Substitutions in an antibody Fv directed at Cag4

A leucine near the amino terminus of the target offers a hydrophobic side chain at a site that spans a helix and neighbouring strands and loops. The target is Cag pathogenicity island protein Cag4 from an unclassified Exiguobacterium, possibly a single domain of it. All structures and binding outcomes described here are computed, not measured.

Target sequence: MPLTSLNQYIAATNTHEFEKVLPHLDSSFSHIFNGQLRDQMDEIKAYFTSNWKAIQDEDYSVRDVQYTYVDTNETVLLVIYTYHFKGIQNGQLIEGQGKATNIYRKNDLTKKWVLLHEHLSKS

Starting Fv: VH: EVQLVESGGGLVQPGGSLRLSCAASGFTFSHYYIHWVRQAPGKGLEWVAYIKAKWGETSYADSVKGRFTISADTSKNTAYLQMNSLRAEDTAVYYCARNLFPYSFLHALAYWGQGTLVTVSS VL: DIQMTQSPSSLSASVGDRVTITCRASQSINDGLAWYQQKPGKAPKLLIYSASSLQSGVPSRFSGSRSGTDFTLTISSLQPEDFATYYCQQAYSTPLTFGQGTKVEIK

Folding the sequences together gives this model.
């Protein structure tokens, strides 16, 4: 269920616990934000945890989700959406938004969709 | 056990106001969207509004914009629908409902209250 | 706004029949479709979410499928408790919209 898998990933990120996010990531997962590529899991963990430290009580939501299978066997998804966040920084409510590009791959063993790549482009 | 209990329905004259409450229990209220959905007698379902209790993200159907206001009180696990400038076509059973998943961008409504009747009549 | 066109508006069937209800979205909603059952005097009950995922506690005789913007609810062998009104709903974007309903009646 492609959209359910994205929703579960978004819910996991909203726990602000990387241990809850990790099962949604492929072992080869890579992440881009602000032009910074991270492709080692310890760097990715540091990115998520640093973000949650900098933006307190963050609420991350998505809208306008579109997806397309990019292979004939329907095992790889291109997913594009608008993301939106709210949180507290220096005692003030802040918010922002942008576009996300995700690549999901169906794991052959578990049959679950896992996130292979995420690119966030702030608006 | 997830529970949603509506209250506040009744008879009101056109142009009047009424506030509905949706008391929630059995889940972390701030993680979910709470919706109002109404059903006029003998008619189908019509979505009215939602709120994300955390920081009040809201959305409204065009038929109620400017007249209805949805709000939430996380300390009471309760959502509210303030209905102003009521019209005969607002007569319906009003249900509150919750999204299936927390933080969900898909609004499948897994849990529903029993409904509360609002009658707008001279 | 995304309009949901549901058909038929009513049907008559016997216990044991295979029943199919269809719903068409006016534009792409991906898998963002839900199916509900409603009995008189009761709140709607979620049957299917994400076009084809069965809600917990719903009998396996219910199934959902998608072809483009066309969605189908199937009851493989109708039971006495399945006589009800069924609604599709696009769960994808606001304003959320429902089909007009399909009343399934005993033949």
């Amino acid at each position: 269920m492609p959209l359910t898998s994205l929703n579960q990933y978004i819910a996991a990120t909203n726990t602000h616990e990387f241990e809850k996010v990790l099962p949604h990531l492929d072992s080869s997962f890579s992440h881009i934000f602000n032009g910074q590529l991270r492709d080692q899991m310890d760097e990715i963990k540091a990115y998520f945890t640093s973000n949650w430290k900098a933006i307190q009580d963050e609420d991350y939501s998505v809208r306008d989700v579109q997806y397309t299978y990019v292979d004939t066997n329907e095992t790889v998804l291109l997913v594009i959406y608008t993301y939106h966040f709210k949180g507290i920084q220096n005692g003030q409510l802040i918010e922002g938004q942008g576009k996300a590009t995700n690549i999901y791959r169906k794991n052959d063993l578990t049959k679950k969709w896992v996130l292979l790549h995420e690119h966030l482009s702030k608006s | 056990e997830v529970q949603l209990v509506e209250s506040g329905g009744g008879l009101v004259q056109p142009g009047g106001s009424l506030r509905l409450s949706c008391a929630a229990s059995g889940f972390t209220f701030s993680h979910y969207y709470i919706h109002w959905v109404r059903q006029a007698p003998g008619k189908g379902l019509e979505w009215v509004a939602y709120i994300k209790a955390k920081w009040g993200e809201t959305s409204y159907a065009d038929s109620v914009k400017g007249r209805f206001t949805i709000s939430a009180d996380t300390s009471k696990n309760t959502a509210y629908l303030q209905m102003n400038s009521l019209r005969a076509e607002d007569t319906a059973v009003y249900y509150c409902a919750r999204n299936l998943f927390p933080y969900s961008f898909l609004h499948a409504l897994a849990y529903w209250g029993q409904g509360t009747l609002v009658t707008v009549s001279s | 706004d995304i309009q949901m066109t549901q058909s038929p508006s009513s049907l008559s069937a016997s216990v044991g029949d295979r029943v199919t209800i269809t719903c068409r979205a006016s534009q792409s909603i991906n898998d963002g479709l839900a199916w509900y059952q409603q009995k008189p005097g009761k709140a709607p009950k979620l049957l299917i979410y994400s076009a084809s995922s069965l809600q917990s506690g719903v009998p396996s005789r219910f199934s959902g499928s998608r072809s483009g913007t066309d969605f189908t609810l199937t009851i493989s062998s109708l039971q006495p408790e399945d006589f009800a009104t069924y609604y599709c709903q696009q769960a994808y974007s606001t304003p959320l919209t429902f089909g007009q309903g399909t009343k399934v009646e005993i033949k």

Numbering is sequential along each chain and follows no antibody scheme. Binder residues are labelled heavy-chain or light-chain, and unlabelled residues are the target's. Each trial modifies the reference, the best design so far, beginning with the starting Fv.

Trial 1 makes light-chain Y92D in CDR-L3, where the tyrosine lies against Val65 and hydrogen-bonds to its backbone. Computationally, the variant binds unfavorably compared with the reference. The aspartate only grazes Val65, and a short, charged group probably suits this hydrophobic spot poorly.

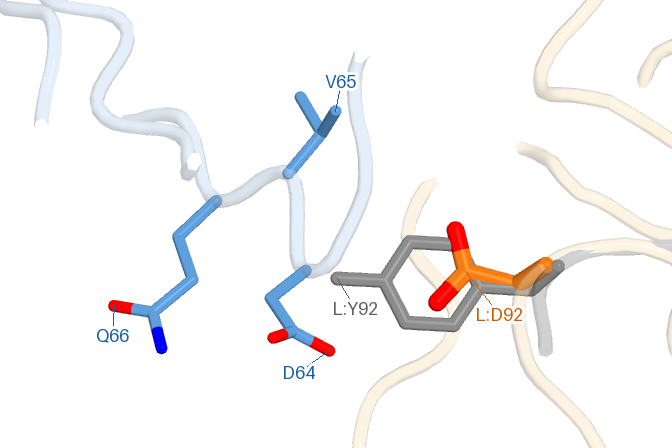
Light-chain Y92D near Asp64, Val65 and Gln66, with the old side chain gray, the new one orange and target residues blue. The close-ups each come from a single predicted structure, whose polar contacts are dashed; the text follows the consensus of the predictions, so the two can differ.

Trial 2 combines heavy-chain Y103G in CDR-H3 with light-chain D31G in CDR-L1. The tyrosine rests on helix residues Ala11 and Asn14, while the aspartate touches Leu3 and hydrogen-bonds to Tyr67. In short, binding is likely much worse. No reliable pose emerges. Glycine removes both side chains and may loosen both loops, but their effects cannot be separated.

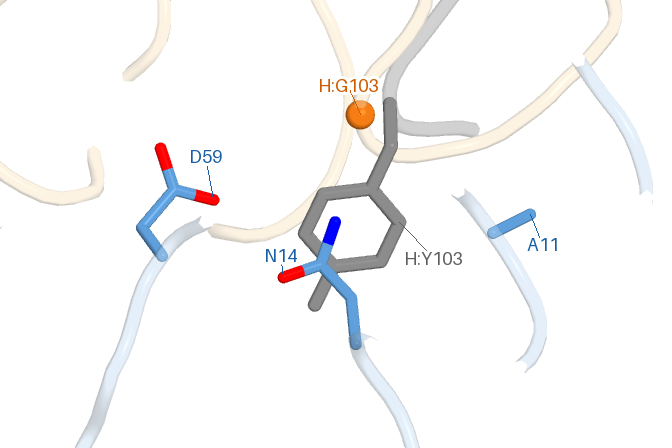
Heavy-chain Y103G with Ala11, Asn14 and Asp59.

Trial 3 applies heavy-chain Y103L alone, replacing the ring that covers Ala11 and Asn14. Of the two designs, the reference is predicted to be by far the better binder. The variant cannot be placed with confidence, suggesting that a branched hydrophobic group is no substitute for tyrosine's flat, polar-tipped ring.

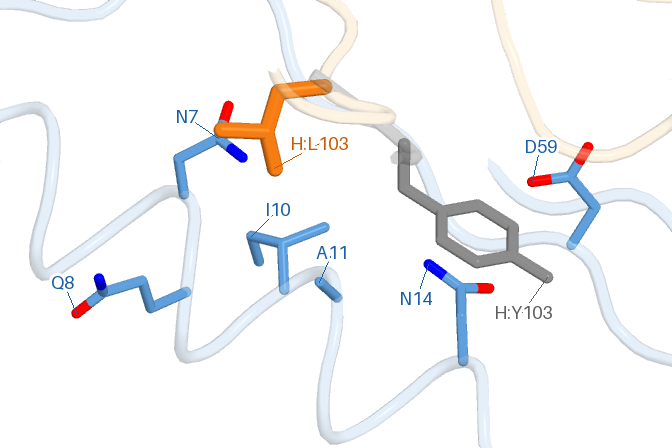
Heavy-chain Y103L, laid onto the earlier design's pose, near Asn7, Ile10, Ala11 and Asn14.

Trial 4 makes heavy-chain W55Y in CDR-H2, where tryptophan contacts target Asp57, Asp59, Lys86, Gly87, Ile88 and Leu93. Predicted binding is improved, and the variant becomes the reference. Tyrosine keeps most of these neighbours and hydrogen-bonds to the target Asp57 backbone, as heavy-chain Lys54 ceases to. Its own backbone bonds to Lys86, and that of heavy-chain Pro102 to Asn7. The smaller ring may simply fit better.

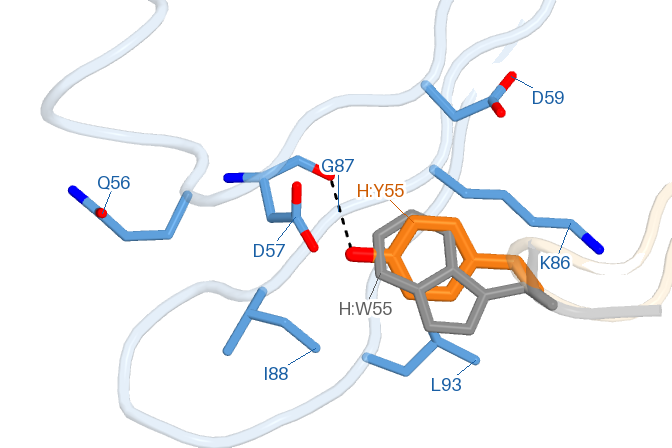
Heavy-chain W55Y among target Asp57, Asp59, Lys86, Gly87 and Leu93.

Trial 5 pairs heavy-chain Y55W, at the tyrosine bonded to target Asp57 and Lys86, with light-chain N30K, at a CDR-L1 asparagine touching Tyr67. In the model, the variant performs worse than the reference. The lysine adds contact with Gln66, but the tryptophan forms neither hydrogen bond. Undoing trial 4 could explain the decline, leaving the lysine's effect unknown.

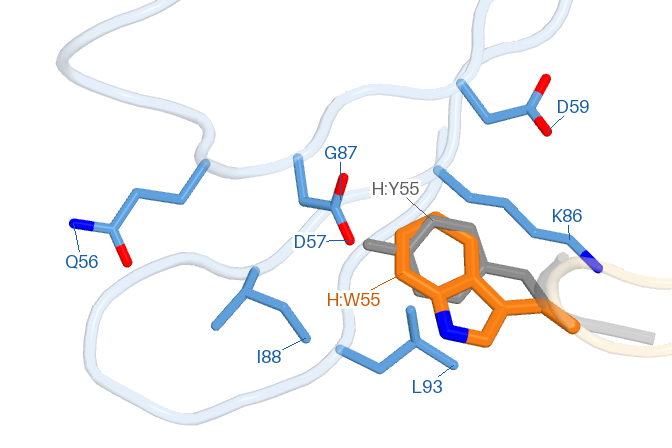
Heavy-chain Y55W among target Asp57, Asp59, Lys86, Ile88 and Leu93.

Trial 6 introduces heavy-chain Y33H and K54R. The CDR-H1 tyrosine brushes Ser61, and the CDR-H2 lysine lies against target Asp57 and Asp59, forming a salt bridge with the former. With both applied, binding is expected to weaken. Histidine makes no stable contact, arginine trades the salt bridge for a bond to the Glu58 backbone, and light-chain Asp31 loses its bond to Tyr67. The lost charge pair is a plausible cause, though neither substitution is isolated.

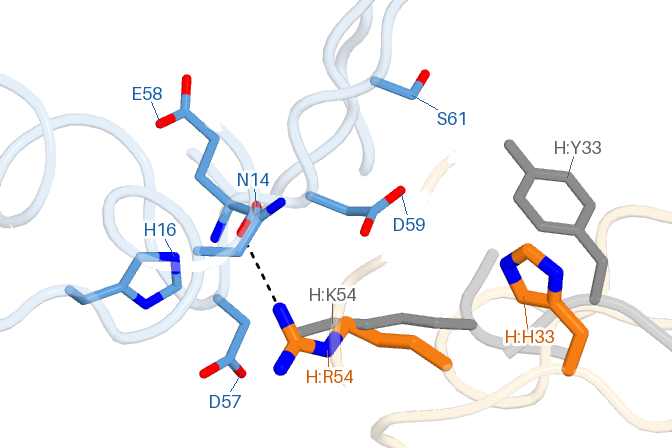
Heavy-chain K54R and Y33H near target Asp57, Glu58, Asp59 and Ser61.

Trial 7 combines heavy-chain Y55F and Y103N, replacing the tyrosine bonded to target Asp57 and Lys86 and the one covering Ala11 and Asn14. Computationally, this variant binds far less favorably than the reference. Phenylalanine keeps its ring contacts without the hydrogen bonds, while asparagine reaches only Asn14. Given trial 3, the lost cover on the helix is the likelier cause.

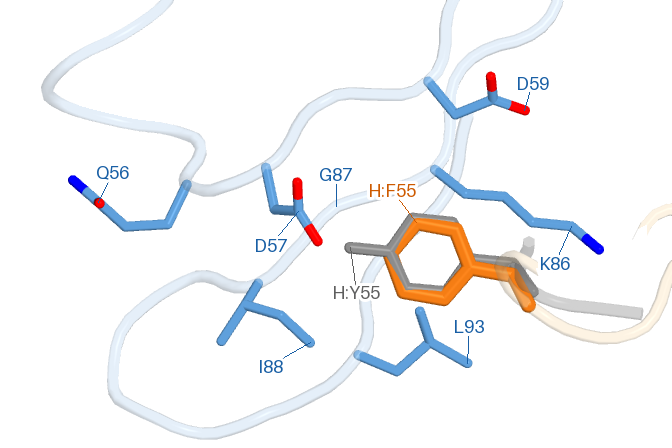
Heavy-chain Y55F near target Asp57, Lys86, Gly87, Ile88 and Leu93.

Trial 8 makes heavy-chain E57D, at a CDR-H2 glutamate just reaching Ser61 and Lys86, and light-chain N30Y, at the asparagine beside Tyr67. The prediction, in brief, is better binding, and both substitutions enter the reference. The aspartate forms a salt bridge with Lys86 despite lying near the like-charged Asp59. The tyrosine spreads across Leu3, Gln66 and Tyr67, and light-chain Ser50 regains a bond to Thr4. Either the charge pair or the broader packing could be responsible.

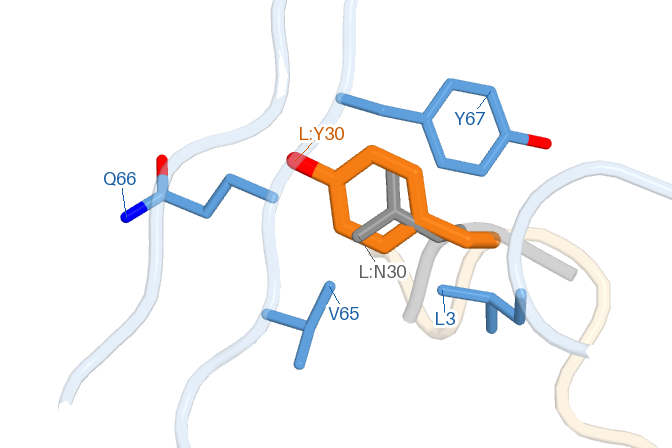
Light-chain N30Y with Leu3, Val65, Gln66 and Tyr67.

Trial 9 introduces heavy-chain D57K and F105R. The aspartate pairs with Lys86, while the CDR-H3 phenylalanine nestles among Leu3, Leu6, Asn7, Val62 and Val65, its backbone bonded to Asn7. Between variant and reference, the model strongly prefers the reference. No dependable pose is found. Lysine would face another positive charge and arginine would enter a largely hydrophobic pocket, so either could be disruptive.

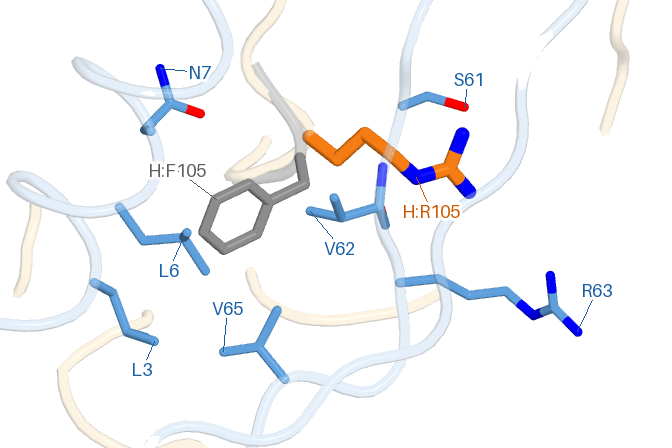
Heavy-chain F105R, laid onto the earlier design's pose, among Leu3, Leu6, Asn7, Val62 and Val65.

Trial 10 makes light-chain S52G in CDR-L2, where serine skims Met1. Predicted binding is preserved, and the reference stays. Glycine is just as marginal a neighbour of Met1, so the serine side chain apparently contributes little.

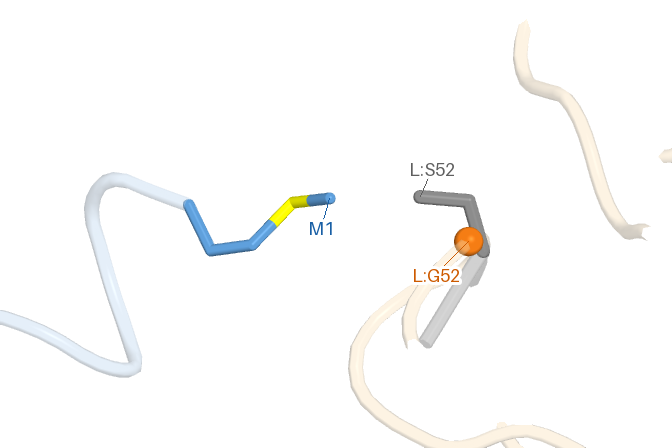
Light-chain S52G beside Met1.

Trial 11 makes light-chain Y92I, at the tyrosine now touching Leu3 and Val65 and bonded to the Val65 backbone. The variant is modelled to perform on par with the reference, which is retained. Isoleucine gives up Val65 and scarcely reaches Leu3. The hydrogen bond thus seems dispensable, and the decline in trial 1 may owe more to aspartate's charge.

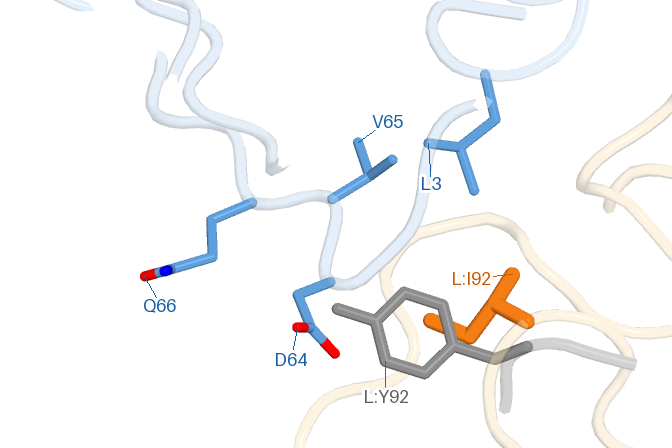
Light-chain Y92I near Leu3, Asp64, Val65 and Gln66.

Trial 12 makes light-chain S50K, replacing the CDR-L2 serine that hydrogen-bonds to Thr4. With this substitution, binding is expected to weaken greatly. The pose shifts, the lysine finds no steady partner, and heavy-chain Ser104 and Phe105 lose their bonds to Asn7. A long, charged side chain probably cannot be accommodated so close to the helix.

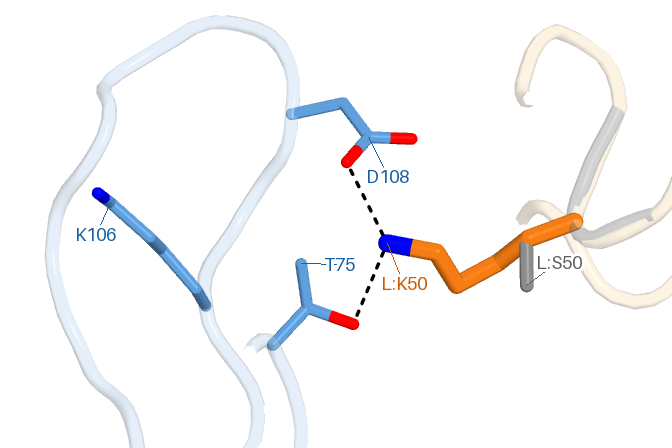
Light-chain S50K, with the old binder laid onto the new pose, near Thr75, Lys106 and Asp108.

Trial 13 applies heavy-chain Y55F alone, at the tyrosine bonded to the target Asp57 backbone. Computationally, the variant binds comparably to the reference and is not carried forward. Phenylalanine loses that bond but keeps Asp59, Lys86, Gly87 and Leu93 and adds Ile88. Ring fit appears to matter more than the hydroxyl, which further implicates heavy-chain Y103N in trial 7.

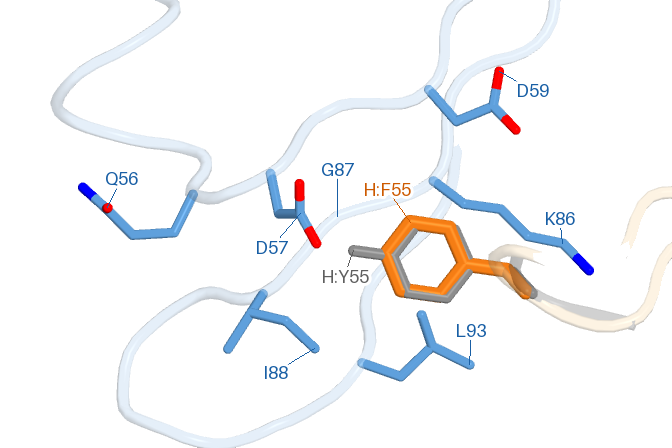
Heavy-chain Y55F among target Asp57, Asp59, Lys86, Gly87, Ile88 and Leu93.

Trial 14 pairs heavy-chain Y55H with light-chain Y30L. The first tyrosine contacts Asp59, Lys86, Gly87 and Leu93, and the second Leu3, Gln66 and Tyr67. Put briefly, much worse binding is likely. Histidine keeps the bond to target Asp57 but loses Asp59 and Gly87, and leucine loses Gln66. Heavy-chain Phe105 also leaves Leu3, and light-chain Asp31 no longer bonds to Tyr67. Smaller side chains may loosen both sides of the interface, in unknown proportion.

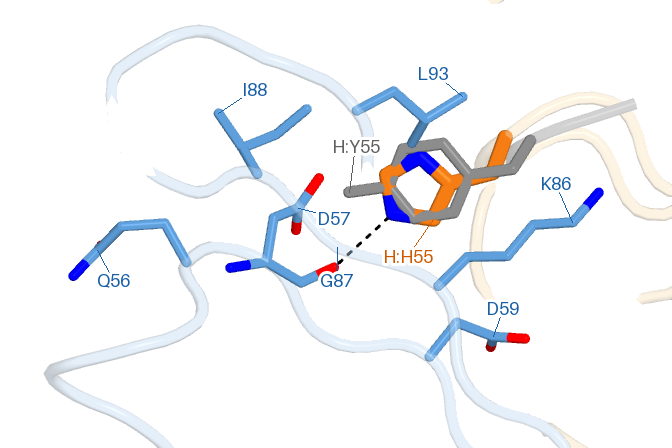
Heavy-chain Y55H near target Asp57, Lys86, Ile88 and Leu93.

Trial 15 combines heavy-chain Y55Q, at the ring lying along Lys86, Gly87 and Leu93, with heavy-chain F101Y, at a CDR-H3 phenylalanine grazing Asn7. Of the two designs, the better predicted binder is the reference. The new tyrosine reaches Thr4, but glutamine makes only a backbone bond to Lys86, and the salt bridges of heavy-chain Lys54 and Asp57 disappear. The missing ring may unsettle CDR-H2, although the substitutions are not separated.

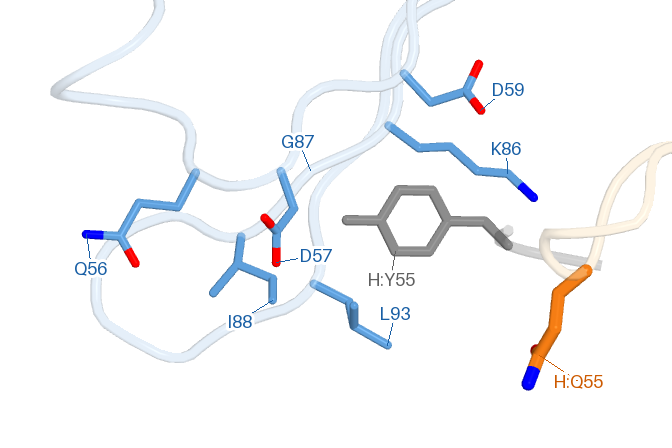
Heavy-chain Y55Q near target Asp57, Asp59, Lys86, Gly87 and Leu93.

Trial 16 introduces light-chain D31E and S52I. The aspartate touches Leu3 and hydrogen-bonds to Tyr67, and the serine lies at the fringe of Met1. Modelled binding is improved, and the variant becomes the reference. Glutamate keeps both contacts, reaches Met1 and adds a bond to the Leu3 backbone, while isoleucine settles against Met1. Longer reach toward the amino terminus probably helps, though neither substitution can be credited alone.

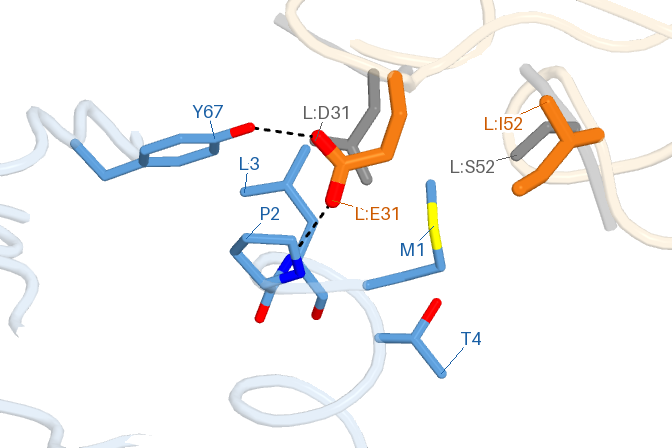
Light-chain D31E and S52I with Met1, Pro2, Leu3, Thr4 and Tyr67.

The best design overall carries heavy-chain W55Y and E57D and light-chain N30Y, D31E and S52I. It has a confidently modelled interface and is predicted to bind far better than the starting Fv.

Final Fv: VH: EVQLVESGGGLVQPGGSLRLSCAASGFTFSHYYIHWVRQAPGKGLEWVAYIKAKYGDTSYADSVKGRFTISADTSKNTAYLQMNSLRAEDTAVYYCARNLFPYSFLHALAYWGQGTLVTVSS VL: DIQMTQSPSSLSASVGDRVTITCRASQSIYEGLAWYQQKPGKAPKLLIYSAISLQSGVPSRFSGSRSGTDFTLTISSLQPEDFATYYCQQAYSTPLTFGQGTKVEIK

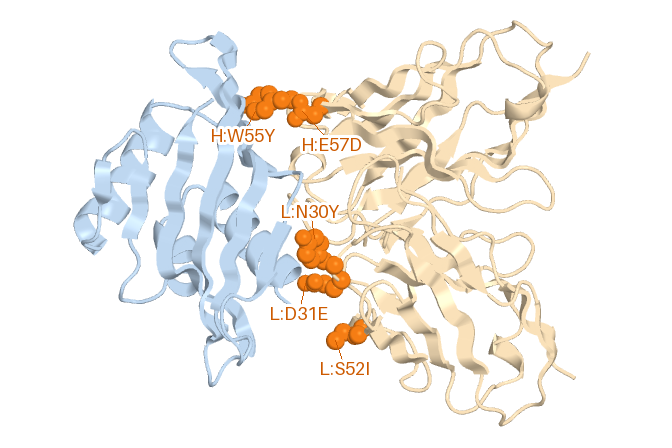
The final complex, with the target pale blue, the binder pale orange and side chains that differ from the start as orange spheres.

Against the target helix, the predictions favor heavy-chain Tyr103 over Ala11 and Asn14, heavy-chain Phe105 in the hydrophobic pocket between Leu3 and Val62, and the small light-chain Ser50 at Thr4. Beside Lys86 and Leu93, they favor tyrosine or phenylalanine at heavy-chain position 55. The best design surrounds that ring with complementary charges: heavy-chain Lys52 and Lys54 meet target Asp59 and Asp57, and heavy-chain Asp57 meets Lys86. Around Met1, Leu3 and Tyr67, the favored set, supported only by paired substitutions, is an aromatic ring at light-chain position 30, a long acid at 31 and a hydrophobic group at 52.

The predictions argue against tryptophan at heavy-chain position 55, loss of the ring at heavy-chain 103, lysine at light-chain 50 and aspartate at light-chain 92, where isoleucine is tolerated. Less certainly, they disfavor small polar residues at heavy-chain 55 and positive charge at heavy-chain 57 or 105.